The target is a cupin type-2 domain-containing protein from Synergistota.

Target sequence: MSKGAVLAGRLADLPLGASHAPGIEKRVVFSPGNHWGDYVARHFRVDAGVTTPFHSHPWPHYMFILAGRCKGTIDGAVHQLEGGCWAFVPPDVEHSFENTGDSAFEFICIVPPEGDPEAAN

Starting binder: SGEDHLELQRLILRLQKLPPGSPEFLKIAEQLEDLLKRMPPKMKKQQKDFIEKAIEYAKAASSKDEESQKKAEKLAEEVFAMFALMQI

Predicted complex (target, then binder):
């Protein structure tokens, strides 16, 4: 372990990513050059009532739900998600997530590096 | 393609960092227009609308006059909120 490496900490202490807005926060946890060479792990916090647009892209999402409740529509199928759930969005599959709870929906989302150009900085 | 999606994200991130009135906004608008032409015709309306809004923002933000800057501020709020949501 090199001197000065940060090996543990609080998610909330990580820098807020450039891709944020009212109702959604993104923080890069791991990335190439930051403890994980081949993937980007992002923490998201999404306010109650927020719905992401339906879209697709050629990279997958690997998701682990930490807290809250969400309706995930993946390839036209609806999944009720809460803390302890996982979800996989295959490449090129339409998806949308809606925070259906009354508190924040929080999850870790892992993508390959092409899925998160912000993390390349 | 995967390259086109990566280019889209990179261009939007660049738009977030540019100072008002920068001539680079117009260059990015042209790049986004080229991207939109290359994307599949079956692209979902919300994704197409996002790219079109980003183009409109970039064009407004490239001009230094007060009216263009007021338009750009409103468009920026919409574009960057949608961008954040599309990271999911």
């Amino acid at each position: 372990m090199s001197k000065g490496a940060v090996l543990a900490g609080r998610l909330a202490d990580l820098p807020l990513g450039a891709s944020h807005a009212p109702g959604i926060e993104k923080r890069v946890v791991f990335s190439p050059g930051n403890h994980w060479g081949d993937y980007v792990a992002r923490h998201f916090r999404v306010d109650a009532g927020v719905t992401t647009p339906f879209h697709s892209h050629p990279w997958p999402h690997y998701m682990f739900i930490l807290a809250g409740r969400c309706k995930g529509t993946i390839d036209g199928a609806v999944h009720q998600l809460e803390g302890g759930c996982w979800a996989f969005v295959p490449p090129d599959v339409e998806h949308s997530f809606e925070n259906t709870g009354d508190s924040a929906f929080e999850f870790i989302c892992i993508v390959p590096p092409e899925g998160d150009p912000e993390a390349a900085n | 393609s995967g390259e086109d999606h990566l280019e889209l994200q990179r261009l939007i991130l660049r738009l977030q960092k540019l100072p008002p009135g920068s001539p680079e906004f117009l260059k990015i608008a042209e790049q986004l227009e080229d991207l939109l032409k290359r994307m599949p015709p079956k692209m979902k309306k919300q994704q197409k609308d996002f790219i079109e809004k980003a183009i409109e923002y970039a064009k407004a933000a490239s001009s230094k006059d007060e009216e263009s800057q007021k338009k750009a501020e409103k468009l920026a709020e919409e574009v960057f909120a949608m961008f954040a949501l599309m990271q999911i």

All structures and effects on binding described here are computational predictions, not measurements.

Round 1 tries G2K + H5Y in the binder's first helix. Gly2 grazes target Pro58, and His5 rests against the target loop of His57, Pro58 and Trp59. With these edits, the predicted complex is about as tight as before. Tyr5 keeps the same partners, while Lys2 meets Pro58 and forms a salt bridge with target Glu114. Water may blunt that bridge's value. The starting design remains the baseline.

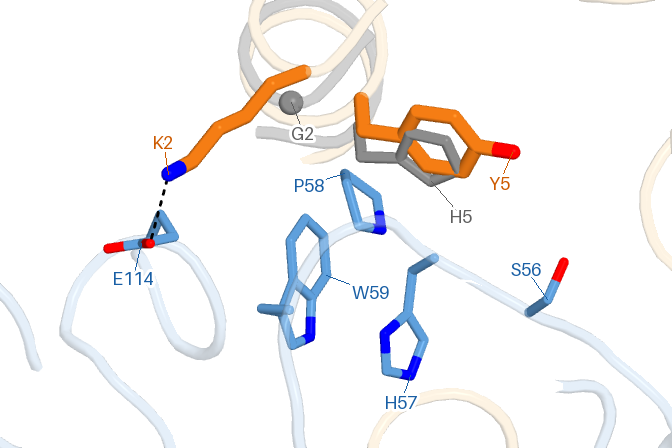
G2K + H5Y near target His57, Pro58, Trp59 and Glu114, with old side chains gray, new ones orange and target residues blue. Each close-up shows one of several predicted models, with close polar atoms joined by dashes; the discussion ignores those that don't recur across predictions.

Round 2 tries G2N + H5L + A81R + L85Q. Gly2 and His5 sit as before; in the fourth helix, Ala81 brushes target Ala21 and Leu85 lies against target Ile24, Thr52 and Pro53. The variant looks like a far worse binder in the prediction, which cannot place it reliably. Putting polar glutamine on a largely hydrophobic patch is a plausible cause, but no edit is isolated. All are dropped.

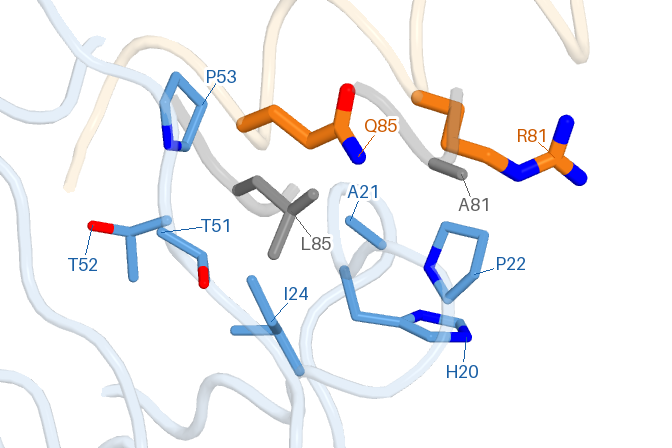
A81R and L85Q near target Ala21, Ile24, Thr52 and Pro53.

Round 3 tries R10E, reversing a first-helix charge that has no lasting target contact. The variant is predicted to bind about as strongly as the baseline. Glu10 also stays clear of the target, which probably explains the indifference. Arg10 stays.

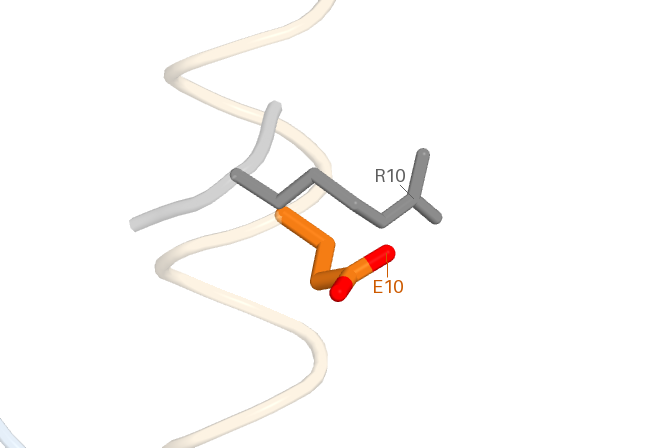
R10E, with no target residue close enough to draw.

Round 4 tries L6Y + Q47Y. Leu6 touches target Glu114 and Pro117, while Gln47, in the third helix, skims target His55 and Ser56. The edits reinforce the modelled interaction and enter the baseline. Tyr6 trades Pro117 for Pro58 and Trp59, and Tyr47 leans on His55 and hydrogen-bonds to it. Binder Gln46 shifts toward His55 and Ser56. Both tyrosines offer broad faces to target rings, so either or both could explain the gain.

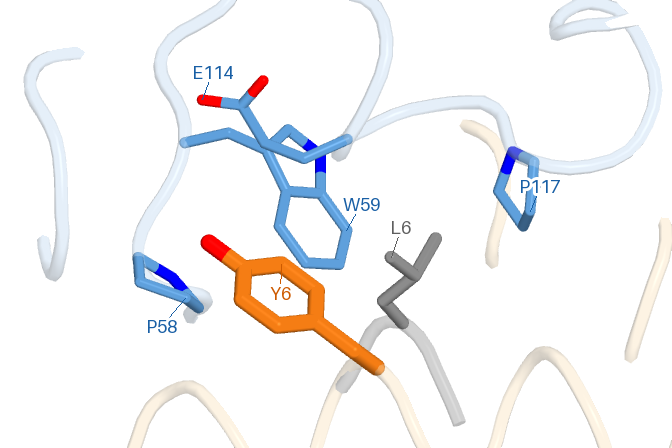
L6Y among target Pro58, Trp59, Glu114 and Pro117.

Round 5 tries Q9I, where the first helix meets target Trp59 and Pro117. The edit produces looser predicted binding and is discarded. Ile9 keeps both partners, so the contacts do not explain the loss.

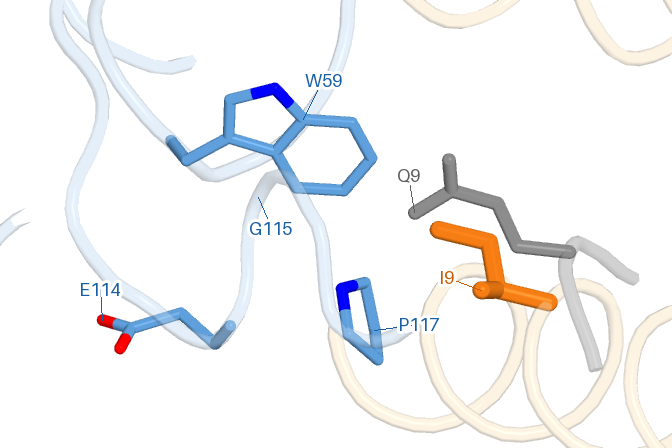
Q9I beside target Trp59 and Pro117.

Round 6 tries Q46R. Gln46 touches target His55 and hydrogen-bonds to Ser56. The variant is expected to bind less tightly than the baseline. Arg46 gains a salt bridge with target Glu94 and a hydrogen bond to the Phe54 backbone, but loses Ser56. The long side chain may fit this loop less comfortably, and Gln46 is retained.

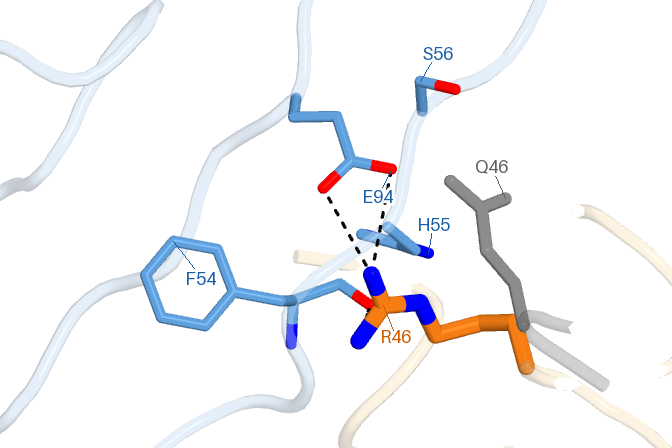
Q46R near target Phe54, His55, Ser56 and Glu94.

Round 7 tries G2S + H5Y + L13V + Q46S. Gly2 grazes target Pro58; His5 contacts His57 through Trp59 and bonds to the Ser56 backbone; Leu13 touches Pro117 and Glu118; Gln46 meets His55 and Ser56. With this set, the computed complex is tighter, making it the baseline. Ser2 settles against Pro58, Tyr5 covers His57 and Pro58, Val13 keeps Pro117, and Ser46 bonds to the Ser56 backbone. Smaller residues at 13 and 46 may let the helices seat better, though credit cannot be divided.

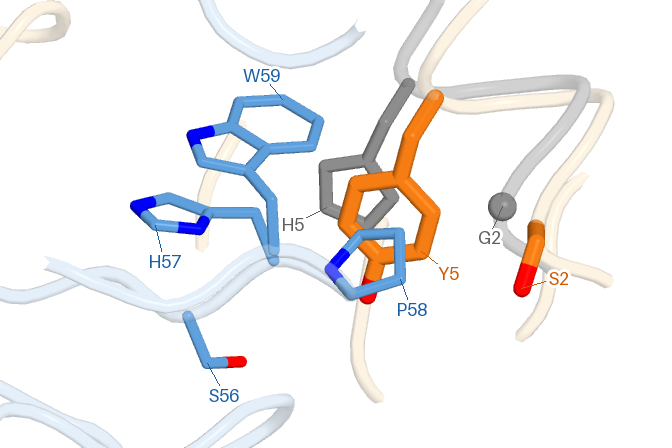
G2S and H5Y along target Ser56, His57, Pro58 and Trp59.

Round 8 tries Q87Y near the binder's C-terminus. Gln87 touches target Phe44, and its backbone hydrogen-bonds to Arg42. The variant looks like a far worse binder in the model and is rejected. Tyr87 keeps the backbone bond but turns to Pro117, while binder Ile88 loses target Phe97 and swaps its backbone bond from His61 to His55. The bulky ring probably unseats the tail from its pocket.

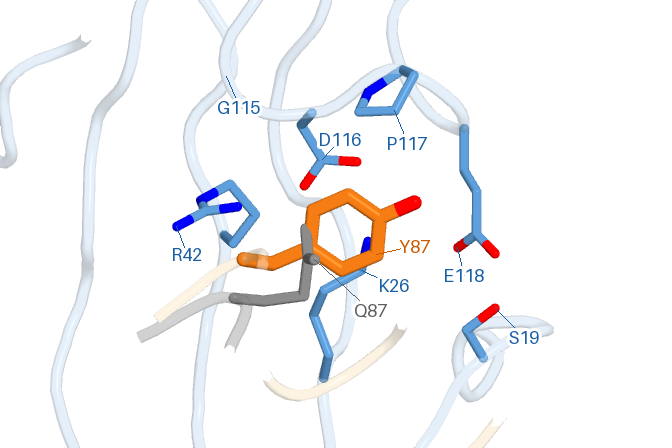
Q87Y near target Lys26, Arg42 and Pro117.

Round 9 tries Y5Q, replacing the ring that covers target His57 and Pro58. The variant is predicted to bind less strongly, so Tyr5 stays. Gln5 keeps both neighbours and bonds to the target's Ser56 backbone, while binder Tyr47 loses its own bond there. A flat ring, whether histidine or tyrosine, may suit this loop better than a flexible chain.

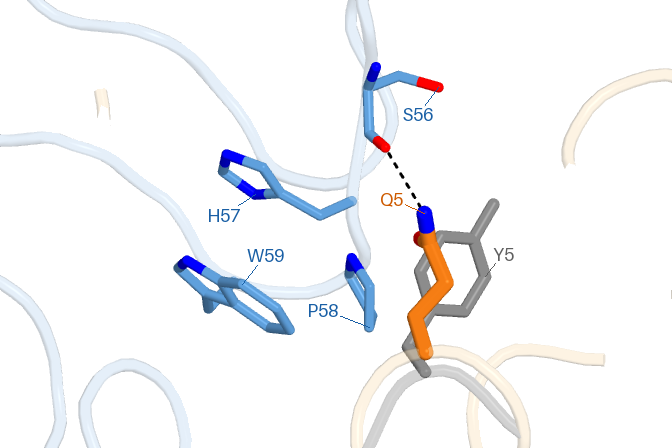
Q5 in place of Tyr5 (Y5Q) beside target Ser56, His57 and Pro58.

Round 10 tries Q9E. Gln9 touches target Trp59 and Pro117 and now also hydrogen-bonds to the Gly115 backbone. The edit badly undermines the modelled interaction and is dropped. Glu9 keeps only Pro117, and binder Ile88 again loses target Phe97. Glutamate cannot donate a hydrogen bond as glutamine does, and nearby target Glu114 and Asp116 probably repel it.

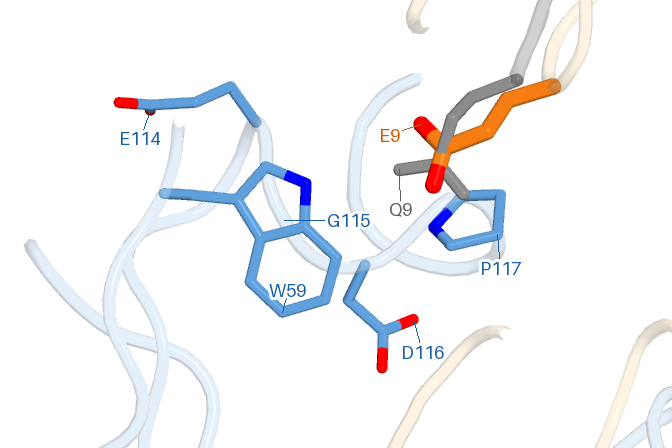
Q9E near target Trp59, Glu114, Gly115, Asp116 and Pro117.

Round 11 tries K42M in the third helix, where Lys42 hydrogen-bonds to the backbone of target Asp92. Predicted binding is looser than the baseline's. Met42 loses that bond and only brushes Ser56 and Glu94. A positive hydrogen-bond donor probably suits this acidic patch better, and Lys42 is kept.

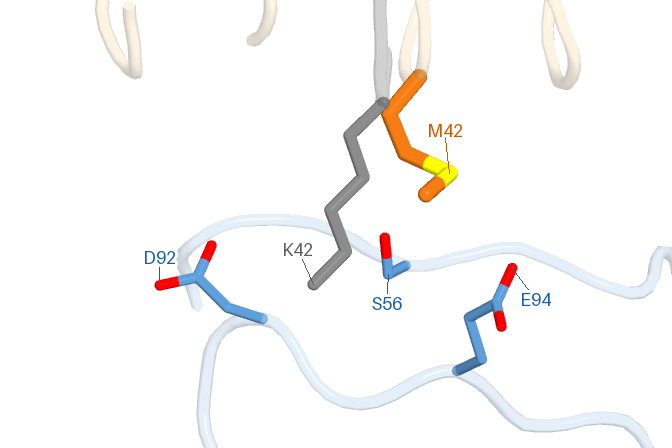
K42M near target Ser56, Asp92 and Glu94.

Round 12 tries Q9F + A84G. Gln9 has its Trp59, Gly115 and Pro117 contacts, and Ala84 nestles against target Ser19, His20 and Ile24. The variant is expected to bind about as well as the baseline, which stands. Phe9 retains Trp59 and Pro117 without the hydrogen bond, and Gly84 makes only glancing contact. Aromatic packing may replace the lost bond, or the edits may offset each other.

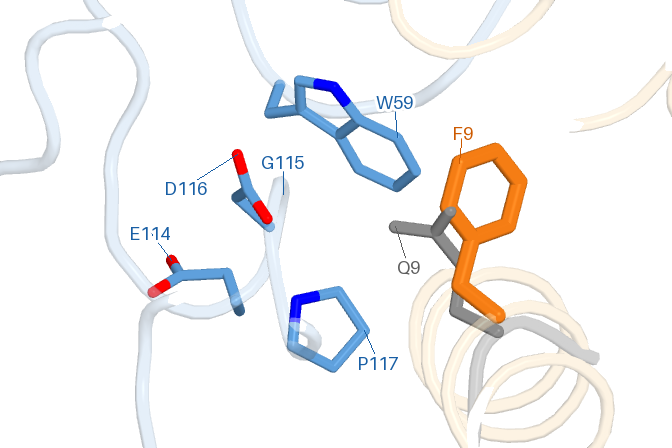
Q9F beside target Trp59, Gly115 and Pro117.

Round 13 tries M86Y, where the fourth helix lies against target Pro53 and His55. With this edit, the predicted complex is tighter, and Tyr86 joins the baseline. The partners are unchanged, but a rigid ring may cover them better than flexible methionine. Elsewhere, binder Ser46 bonds to the target's Phe54 backbone, and Gln87 trades target Phe44 for Lys26.

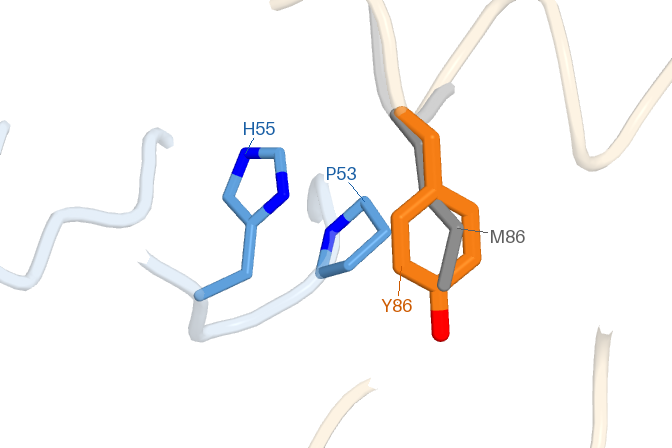
M86Y against target Pro53 and His55.

Round 14 tries F83V. Phe83 only skims target Ser19 and Glu118. The variant looks like a worse binder in the prediction and is set aside. Val83 still grazes Ser19, but binder Val13 and Gln16 both lose target Glu118. The large ring may therefore help indirectly, by holding neighbouring parts of the interface in position.

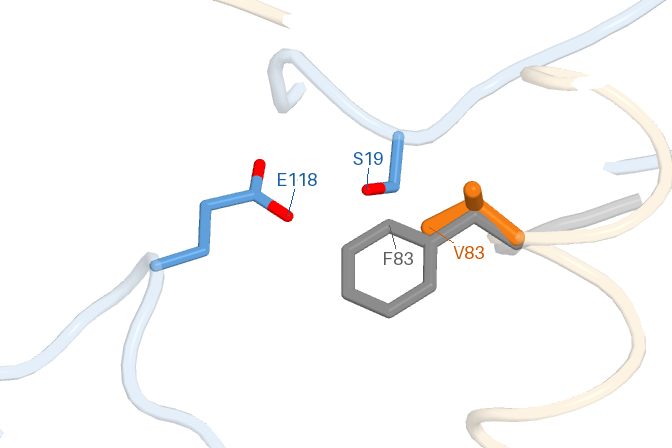
F83V near target Ser19 and Glu118.

Round 15 tries S46E + F83Y + L85M + Y86H. Ser46 meets target Phe54 and His55, Phe83 skims Ser19 and Glu118, Leu85 touches Ile24 and Pro53, and Tyr86 covers Pro53 and His55. The variant is predicted to bind about as strongly, leaving the baseline unchanged. Tyr83 rests on Glu118, Met85 keeps leucine's partners, and His86 adds a hydrogen bond to His55. Glu46 bonds to Ser56 but approaches the like charge of target Glu94. Gains and costs may cancel.

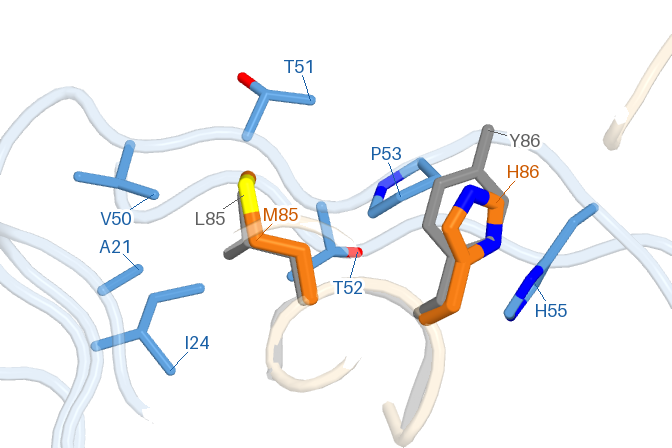
L85M and Y86H near target Ile24, Pro53 and His55.

Round 16 tries Y6K + Q9N. Tyr6 spans target Pro58, Trp59 and Glu114, while Gln9 reaches Trp59, Gly115 and Pro117. The pair severely undermines the computed interaction and is dropped. Lys6 keeps only Glu114, Asn9 keeps only Pro117, and binder Gln16 loses its bonds to target Ser19 and Glu118. Uncovering Trp59 is a likely cause, though neither edit is tested alone.

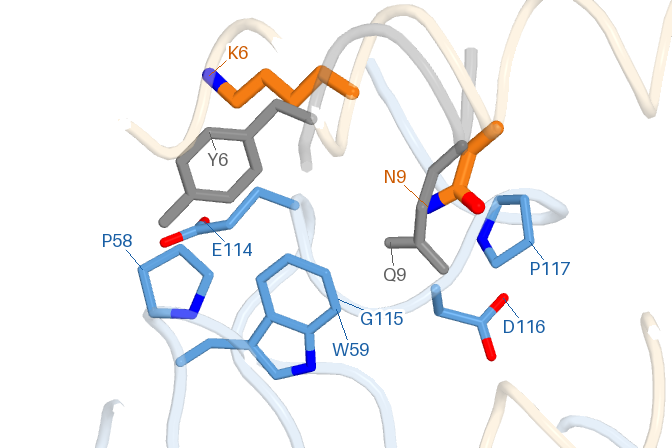
Y6K + Q9N near target Pro58, Trp59, Glu114 and Pro117.

The best design comes from round 13 and carries G2S + H5Y + L6Y + L13V + Q46S + Q47Y + M86Y. It is predicted to bind far better than the start, with a confidently modelled interface.

Final binder: SSEDYYELQRLIVRLQKLPPGSPEFLKIAEQLEDLLKRMPPKMKKSYKDFIEKAIEYAKAASSKDEESQKKAEKLAEEVFAMFALYQI

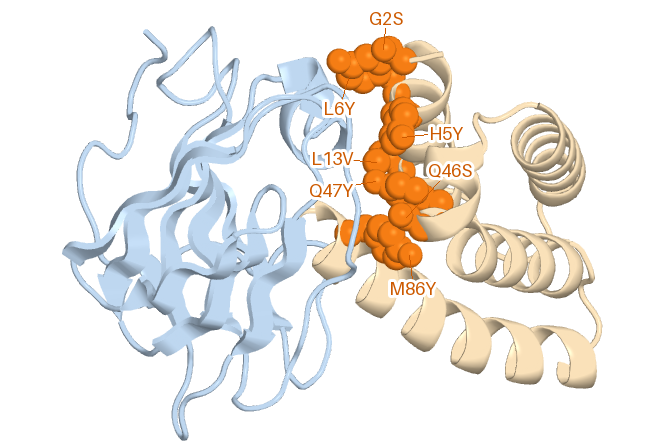
The whole final complex, with the target pale blue, the binder pale orange and side chains that differ from the start as orange spheres.

The predictions favor aromatic rings along the target's loop from Pro53 to Trp59: binder Tyr5 and Tyr6 around Pro58 and Trp59, and Tyr47 and Tyr86 at His55. Single edits support positions 5 and 86 most directly. They also favor glutamine at 9, reaching target Trp59 and Gly115, lysine at 42 beside target Asp92 and Glu94, and a large ring at 83. Serine at 46 and hydrophobic residues at 13 and 85 fit well, on evidence from combined edits.

At the tail, the models favor keeping binder Gln87 and leaving Ile88, never itself edited, seated among target Phe44, Thr52, Phe97 and Phe107. They disfavor glutamate or isoleucine at 9, arginine at 46, tyrosine at 87, and changes that uncover target Trp59. An added salt bridge is not enough to improve predicted binding in these rounds.